# Mutating a nanobody against a DUF2017 family protein

The surface covered by the starting nanobody lay mostly on helices of the target, a DUF2017 family protein from Rhabdothermincola. It combined a hydrophobic patch with charged side chains and an acidic loop. All structures and outcomes here came from computer prediction, not laboratory measurement.

Target sequence: MTGLLLVARPDGNFELLASAIERQFLIGLCRELRELLARGTDDVIVRRLFPPAYPHDAEREAFYQQMVRDELRAKHLAALRTIEQTAKASTLSTDELTQWMTAVNALRLVLGTRLDITEDDWRPDIDEDDPDYGAYLAYDVLSALLARIVQALSAD

Starting nanobody: QVQLVESGGGLVQPGGSLRLSCVDSRSRISSSILNWYRQAPGKERELVAALIVLGDTKYADSVKGRFTISRDNAKNTVYLQMRDLKPEDTAVYYCNLYELLLNEYTPWGQGTQVTVSS

Structure prediction before any mutation:
Amino acid sequence: MTGLLLVARPDGNFELLASAIERQFLIGLCRELRELLARGTDDVIVRRLFPPAYPHDAEREAFYQQMVRDELRAKHLAALRTIEQTAKASTLSTDELTQWMTAVNALRLVLGTRLDITEDDWRPDIDEDDPDYGAYLAYDVLSALLARIVQALSAD
Amino acid sequence: QVQLVESGGGLVQPGGSLRLSCVDSRSRISSSILNWYRQAPGKERELVAALIVLGDTKYADSVKGRFTISRDNAKNTVYLQMRDLKPEDTAVYYCNLYELLLNEYTPWGQGTQVTVSS
Repeated sequence: MTGLLLVARPDGNFELLASAIERQFLIGLCRELRELLARGTDDVIVRRLFPPAYPHDAEREAFYQQMVRDELRAKHLAALRTIEQTAKASTLSTDELTQWMTAVNALRLVLGTRLDITEDDWRPDIDEDDPDYGAYLAYDVLSALLARIVQALSAD
Repeated sequence: QVQLVESGGGLVQPGGSLRLSCVDSRSRISSSILNWYRQAPGKERELVAALIVLGDTKYADSVKGRFTISRDNAKNTVYLQMRDLKPEDTAVYYCNLYELLLNEYTPWGQGTQVTVSS
């Protein structure tokens, strides 16, 4: 399972090399996150999608969140829709791939919150009998894809 | 409301084959961990097979080499192909999904009865 590769094209677009199973996996995760966001934005598992601006000033932070939370939610939803609309395409534009970056990172952050993964996390070999094994595999797939997207956008 | 519907069970002789189906009306199987469990009378429900992210599989030792889990995303269906059935495979079989981001298992359905008897 080493798919989900990006190859720069001469026309400035990107070819996505992925199986139908990999494409449908991404579409399914996007649908699941849309459902989670539809439940509301206060769930702890989505907290990293709404980062604080004033972590040491509760009154300013509450006002900040009141002002920006709907816009941030709309940004995440639009990026997720872009994956759903383009996941079966053979090529992606730079604008589409930028939306993919936002969406893949959102999916990764939600899984990372669920798995309690932090920024300095070292990933030891995961026991196949670990009840979270499948979630760790999904996190690894999303992390690798994100890195490939960042590399592709940086090299153009 | 999440509803999974199991089917395909029946009465079969030892050495026979059956294919169980589990239909998910919500179209979540492409991104979920897919599980088949069974429960024999008087026993606890046990995991029989799992289809993990992107195609990895796990099987209970008692069914390895005889049972195969698979999916058809277009039909929103999970399968359990059972071959070389033995009397100890007699049980009610259940499927469920584990939704990765929601961190939830779907509720149990009614299951489908498999009876292996001469």

Residues are numbered sequentially along each chain, not by an antibody scheme. All mutations were in the binder.

## Round 1: S32→A + I52→L + D56→I

S32 in CDR1 had no stable contact. In CDR2, I52 rested on target Y133, and D56 grazed target Y133 and L137. Of the starting design and this variant, the starting design was by far the better predicted binder. The pose changed: L52 met target E32, and I56 met target E32, E35, L36 and R39. The CDR2 mutations may have unsettled the original fit.

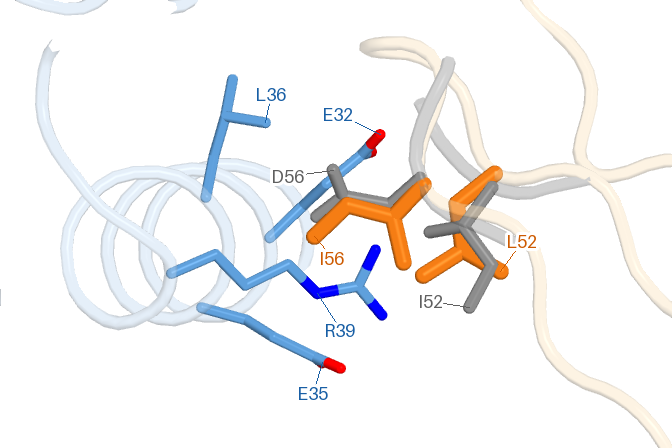
D56→I and I52→L near target E32, E35, L36 and R39, with the old binder overlaid on the new pose (old side chains gray, new orange, target blue). Only one of the repeated predictions is pictured each time, with dashes for its possible hydrogen bonds; some don't hold up in repeat predictions, and the text doesn't count them.

## Round 2: R28→I + L100→V + L102→V

R28 in CDR1 formed a salt bridge with target E35. In CDR3, L100 lay against target L29 and A135, and L102 against target E32 and L36. When these mutations were introduced, predicted binding declined. I28 lost the bridge, V100 no longer reached target L29, and V102 made only glancing contact. Lost charge and shorter reach could both have contributed.

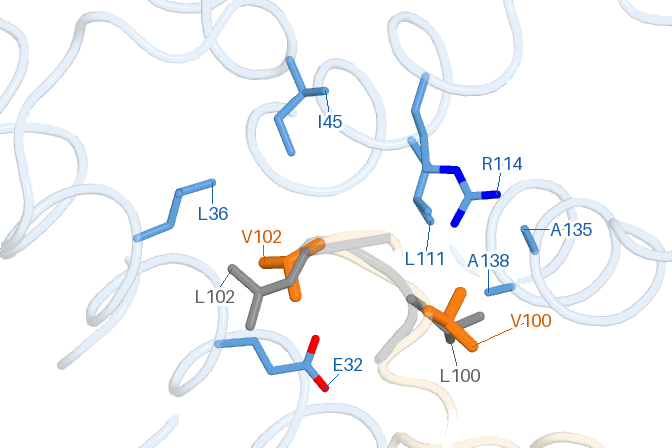
L100→V and L102→V near target E32, L36, R114 and A135.

## Round 3: S31→A + K58→Q + L101→Q

S31 hydrogen-bonded to the backbone of target G28, K58 paired with target D129, and L101 nestled among target L29, L33, V110 and L111. The predicted effect was much weaker binding. The variant could not be placed reliably, so its contacts offered no explanation. Putting a polar glutamine into a hydrophobic site was one plausible cost.

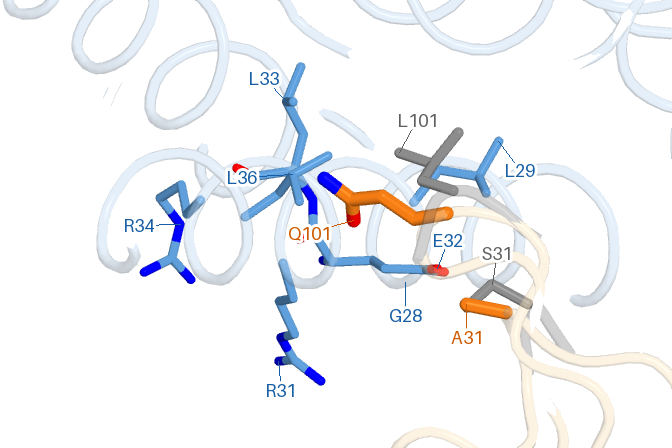
L101→Q and S31→A near target G28, L29, E32 and L33, with the variant overlaid on the earlier pose.

## Round 4: V53→T + L100→I + E104→S

V53 sat against target F25, G134, L137 and A138, L100 touched target L29 and A135, and E104 paired with target R39. Neither this variant nor the starting design was clearly the better predicted binder. T53, similar in shape to valine, kept the packing and hydrogen-bonded to the backbone of target G134. I100 touched target A135 and A138, while S104 lost the salt bridge. Gains and losses may have cancelled, and the starting design was retained.

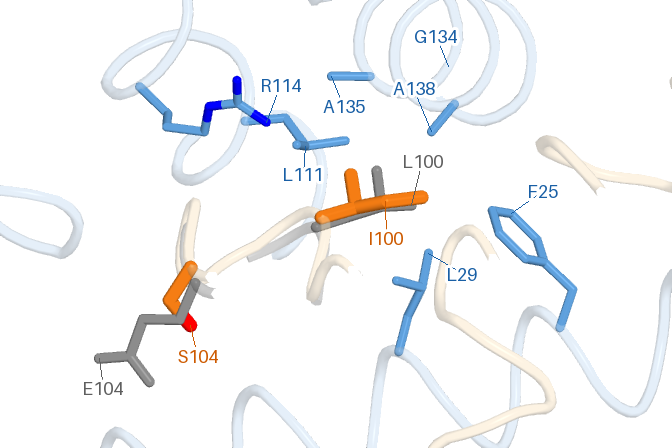
L100→I and E104→S, with target F25, L29, A135 and A138.

## Round 5: I33→V + Y98→K + L102→G

I33 touched target G134, Y98 packed against and hydrogen-bonded to target R114, and L102 lay on target E32 and L36. With these mutations, predicted binding improved, and all three were carried forward. K98 formed a salt bridge with target D132 and a hydrogen bond to the backbone of target P131, despite the nearby positive charge of target R114. V33 only brushed target G134, and G102 kept the backbone bond to target E32. Engaging the acidic loop may have helped, but this round did not separate the mutations.

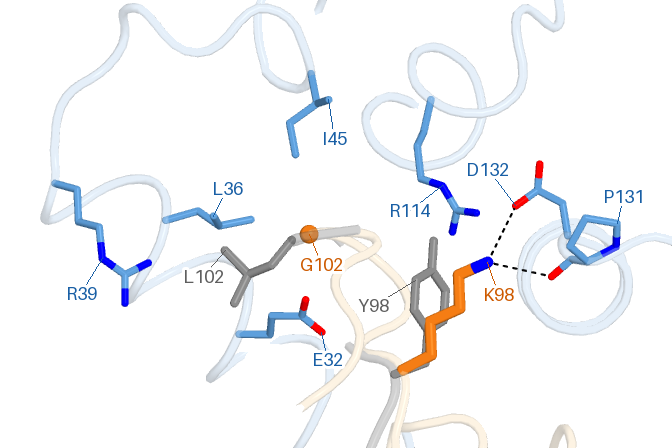
L102→G and Y98→K near target E32, L36, R114, P131 and D132.

## Round 6: E99→H

E99 in CDR3 pressed against target E32, placing two negative charges together. The computed effect of histidine was weaker binding than in the best design so far. H99 scarcely reached target E32, suggesting that relieving the repulsion did not make up for the lost contact.

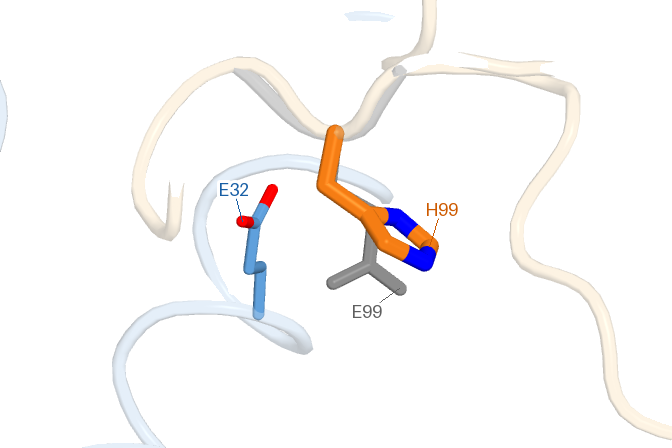
E99→H beside target E32.

## Round 7: K98→G

K98 linked CDR3 to target P131 and D132. Of the best design so far and the glycine variant, the former was predicted to bind better. G98 made no lasting contact, although binder E104 regained its bridge to target R39. The lysine's hold on the acidic loop therefore appeared to matter.

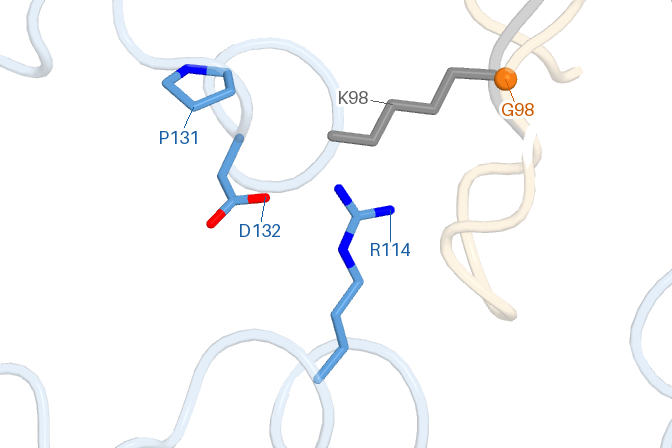
K98→G near target R114, P131 and D132.

## Round 8: R28→N

R28 supplied a countercharge to target E35. When asparagine replaced it, modelled binding declined. N28 hydrogen-bonded to the backbone of target G28, while binder E99 now lay near target E35. A neutral side chain probably left this acidic area less well balanced.

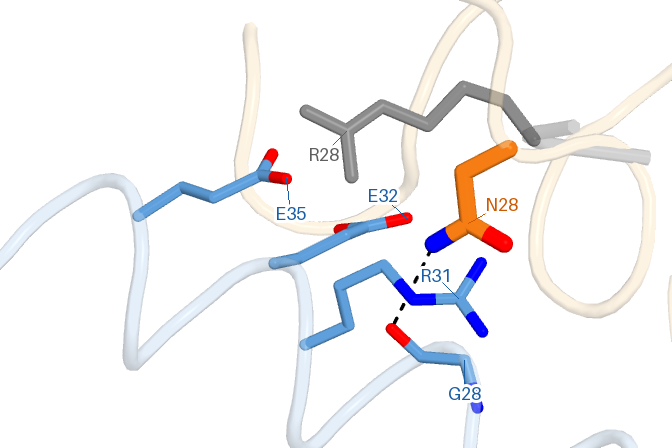
R28→N near target G28, R31, E32 and E35.

## Round 9: L100→P

L100 now covered target F25, L29, G134 and A135. The expected effect of proline was weaker binding. Of those residues, P100 touched only L29, and binder L101 lost its own contact there. The compact, rigid ring probably filled the patch poorly.

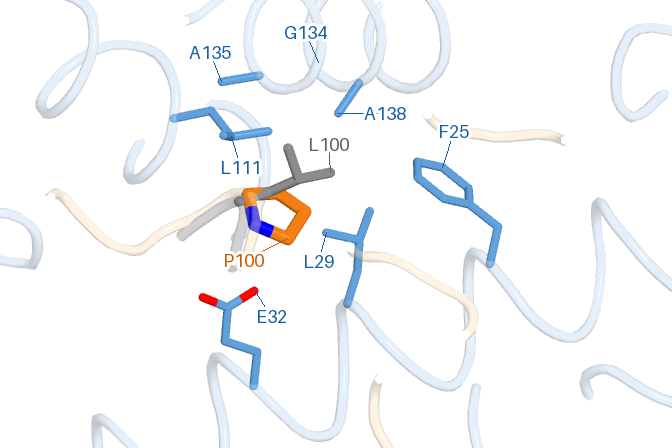
L100→P near target F25, L29, G134 and A135.

## Round 10: S30→D + L54→F + L100→Y

S30 hydrogen-bonded to the backbone of target Q24, L54 contacted target M1, I21, E22, F25 and V141, and L100 occupied the hydrophobic patch. The best design so far was predicted to bind far better than this variant. D30 paired with target R31, and both aromatic rings found hydrophobic contacts, but the hydrogen bonds from position 30 and framework N73 to target Q24 disappeared. The added bulk may have displaced neighboring contacts.

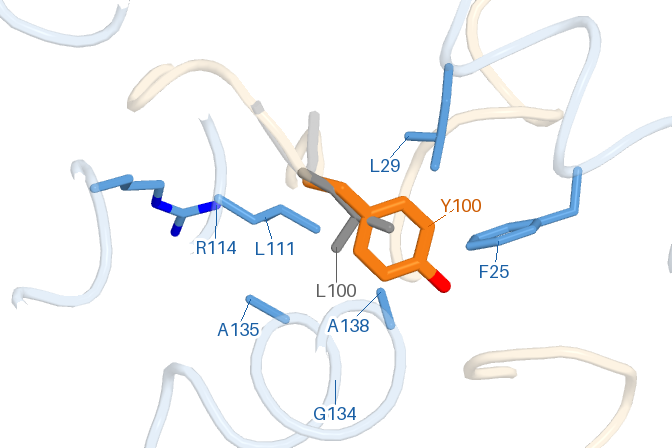
L100→Y near target F25, L29, G134 and A138.

## Round 11: S31→M

S31 fitted closely against target G28 and L29, bonding to the glycine's backbone. With methionine introduced, predicted binding fell sharply. M31 found no stable partner, and binder S30 and N73 each lost an interaction with target Q24. This close approach to the helix apparently suited a small hydrogen-bonding side chain.

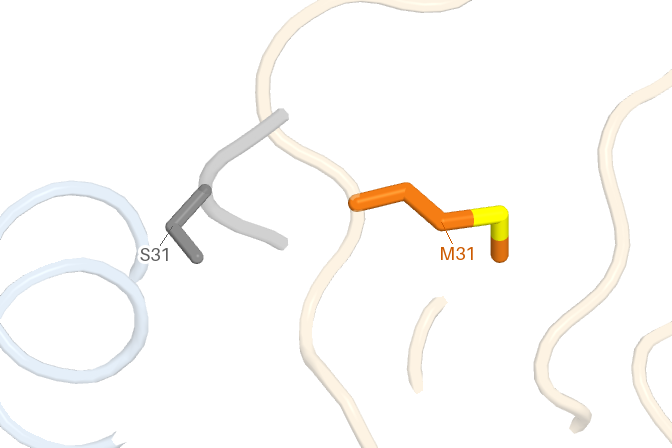
S31→M, with the old binder overlaid on the new pose and no target residue close enough to draw.

## Round 12: I52→P + L54→I + G102→R

I52 touched target Y133, L54 lay among target I21, F25 and V141, and G102 bonded through its backbone to target E32. The modelled effect was weaker binding. P52 lost contact, I54 shifted toward target L137 and A138, and R102 reached target L36 but approached the positive target R39. Either a reshaped CDR2 or charge repulsion could have been responsible.

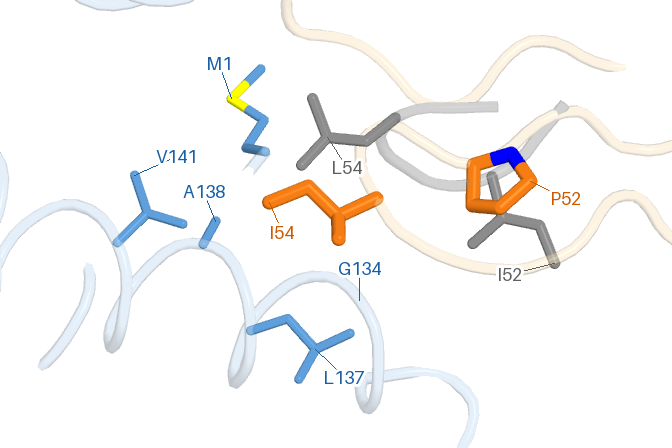
L54→I and I52→P near target M1, L137, A138 and V141, with the old binder overlaid on the new pose.

## Round 13: L54→H

L54 packed against target M1, I21, E22, F25 and V141. Between the best design so far and the histidine variant, the prediction favored the former. H54 retained only target V141, suggesting that a polar ring matched this largely hydrophobic site poorly.

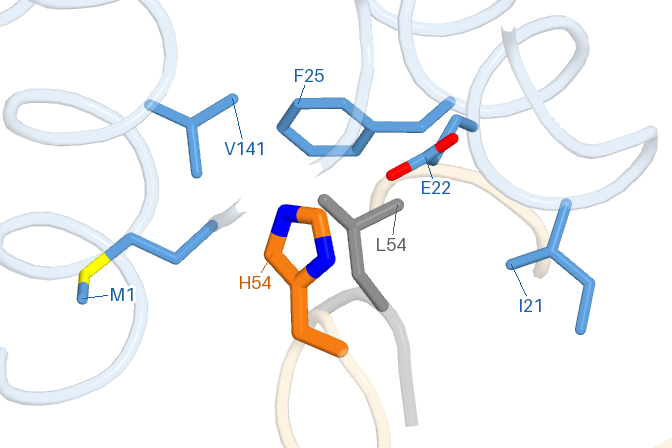
L54→H near target M1, I21, E22, F25 and V141.

## Round 14: E99→R

E99 still faced the like-charged target E32. When arginine was introduced, predicted binding improved, and the mutation was kept. R99 preserved the packing and formed salt bridges with target E32 and E35, while binder R28 gave up its bridge to the latter. Arginine probably offered both the reach and the positive charge that histidine had lacked.

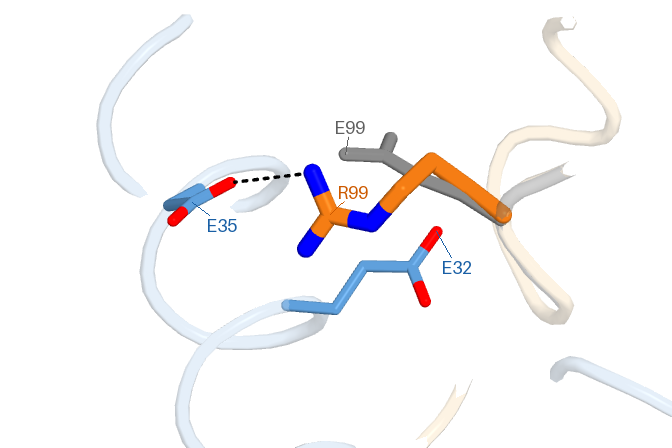
E99→R beside target E32 and E35.

## Round 15: V33→I + K98→Y + R99→E

V33 grazed target G134, K98 paired with target D132, and R99 with target E32 and E35. The predicted effect of restoring these starting residues was much weaker binding. I33 changed little, Y98 returned to target R114, and E99 again faced a like charge. Losing both lysine and arginine bridges was the likely cause, consistent with rounds 7 and 14.

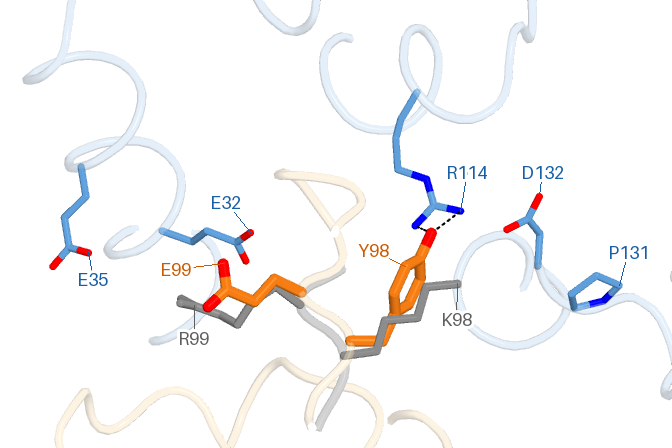
K98→Y and R99→E near target E32, E35, R114 and D132.

## Round 16: I52→L + V53→T + L101→F

I52 touched target Y133, V53 met target F25, G134, L137 and A138, and L101 filled the site around target L29, L33, V110 and L111. The best design so far was a much better predicted binder than this variant. L52 added target G134, but T53 kept only target F25. F101 stayed in the site without its backbone bonds to target E32 and R114, and binder S30 and S31 lost theirs to the helix. Because V53→T had been tolerated in round 4, the other mutations were likelier causes, though neither was isolated.

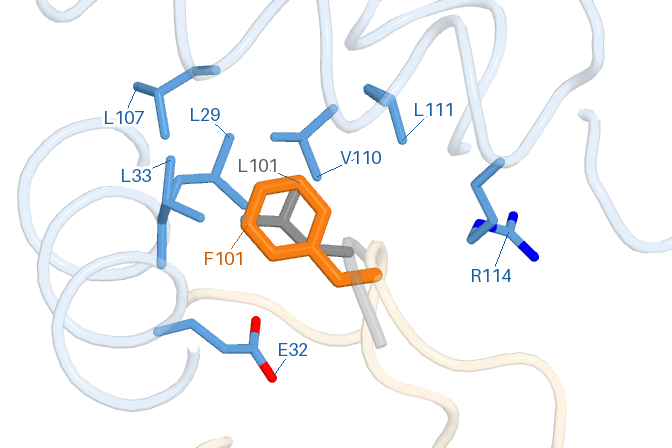
L101→F among target L29, E32, L33, L107, V110 and L111.

## What the predictions favored

The best design overall carried I33→V + Y98→K + E99→R + L102→G. It had a confidently modelled interface and was predicted to bind far better than the starting nanobody.

Final nanobody: QVQLVESGGGLVQPGGSLRLSCVDSRSRISSSVLNWYRQAPGKERELVAALIVLGDTKYADSVKGRFTISRDNAKNTVYLQMRDLKPEDTAVYYCNLKRLLGNEYTPWGQGTQVTVSS

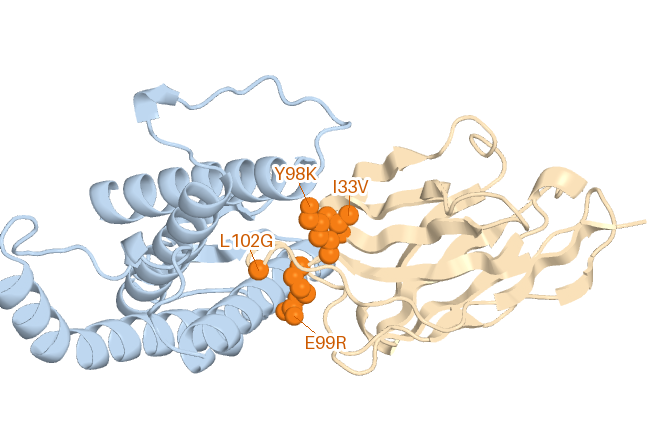
The final complex, with the target pale blue, the binder pale orange and side chains differing from the start as orange spheres.

The predictions favored medium-sized aliphatic side chains at binder positions 52, 53, 54, 100 and 101, covering target F25, L29, L33, V110, L111, Y133 and their neighbors. They favored long, positive side chains at binder 98 for target D132 and binder 99 for target E32 and E35. Small serines at binder 30 and 31 bonded to the target helix backbone, while glycine sufficed for backbone bonding at binder 102.

Single mutations argued against bulk at binder 31, histidine at 54 or 99, proline at 100, and removing the charge at 98 or, while 99 was acidic, at 28. Aromatic replacements for the interface leucines also fared poorly in the predictions, but were tested only alongside other mutations.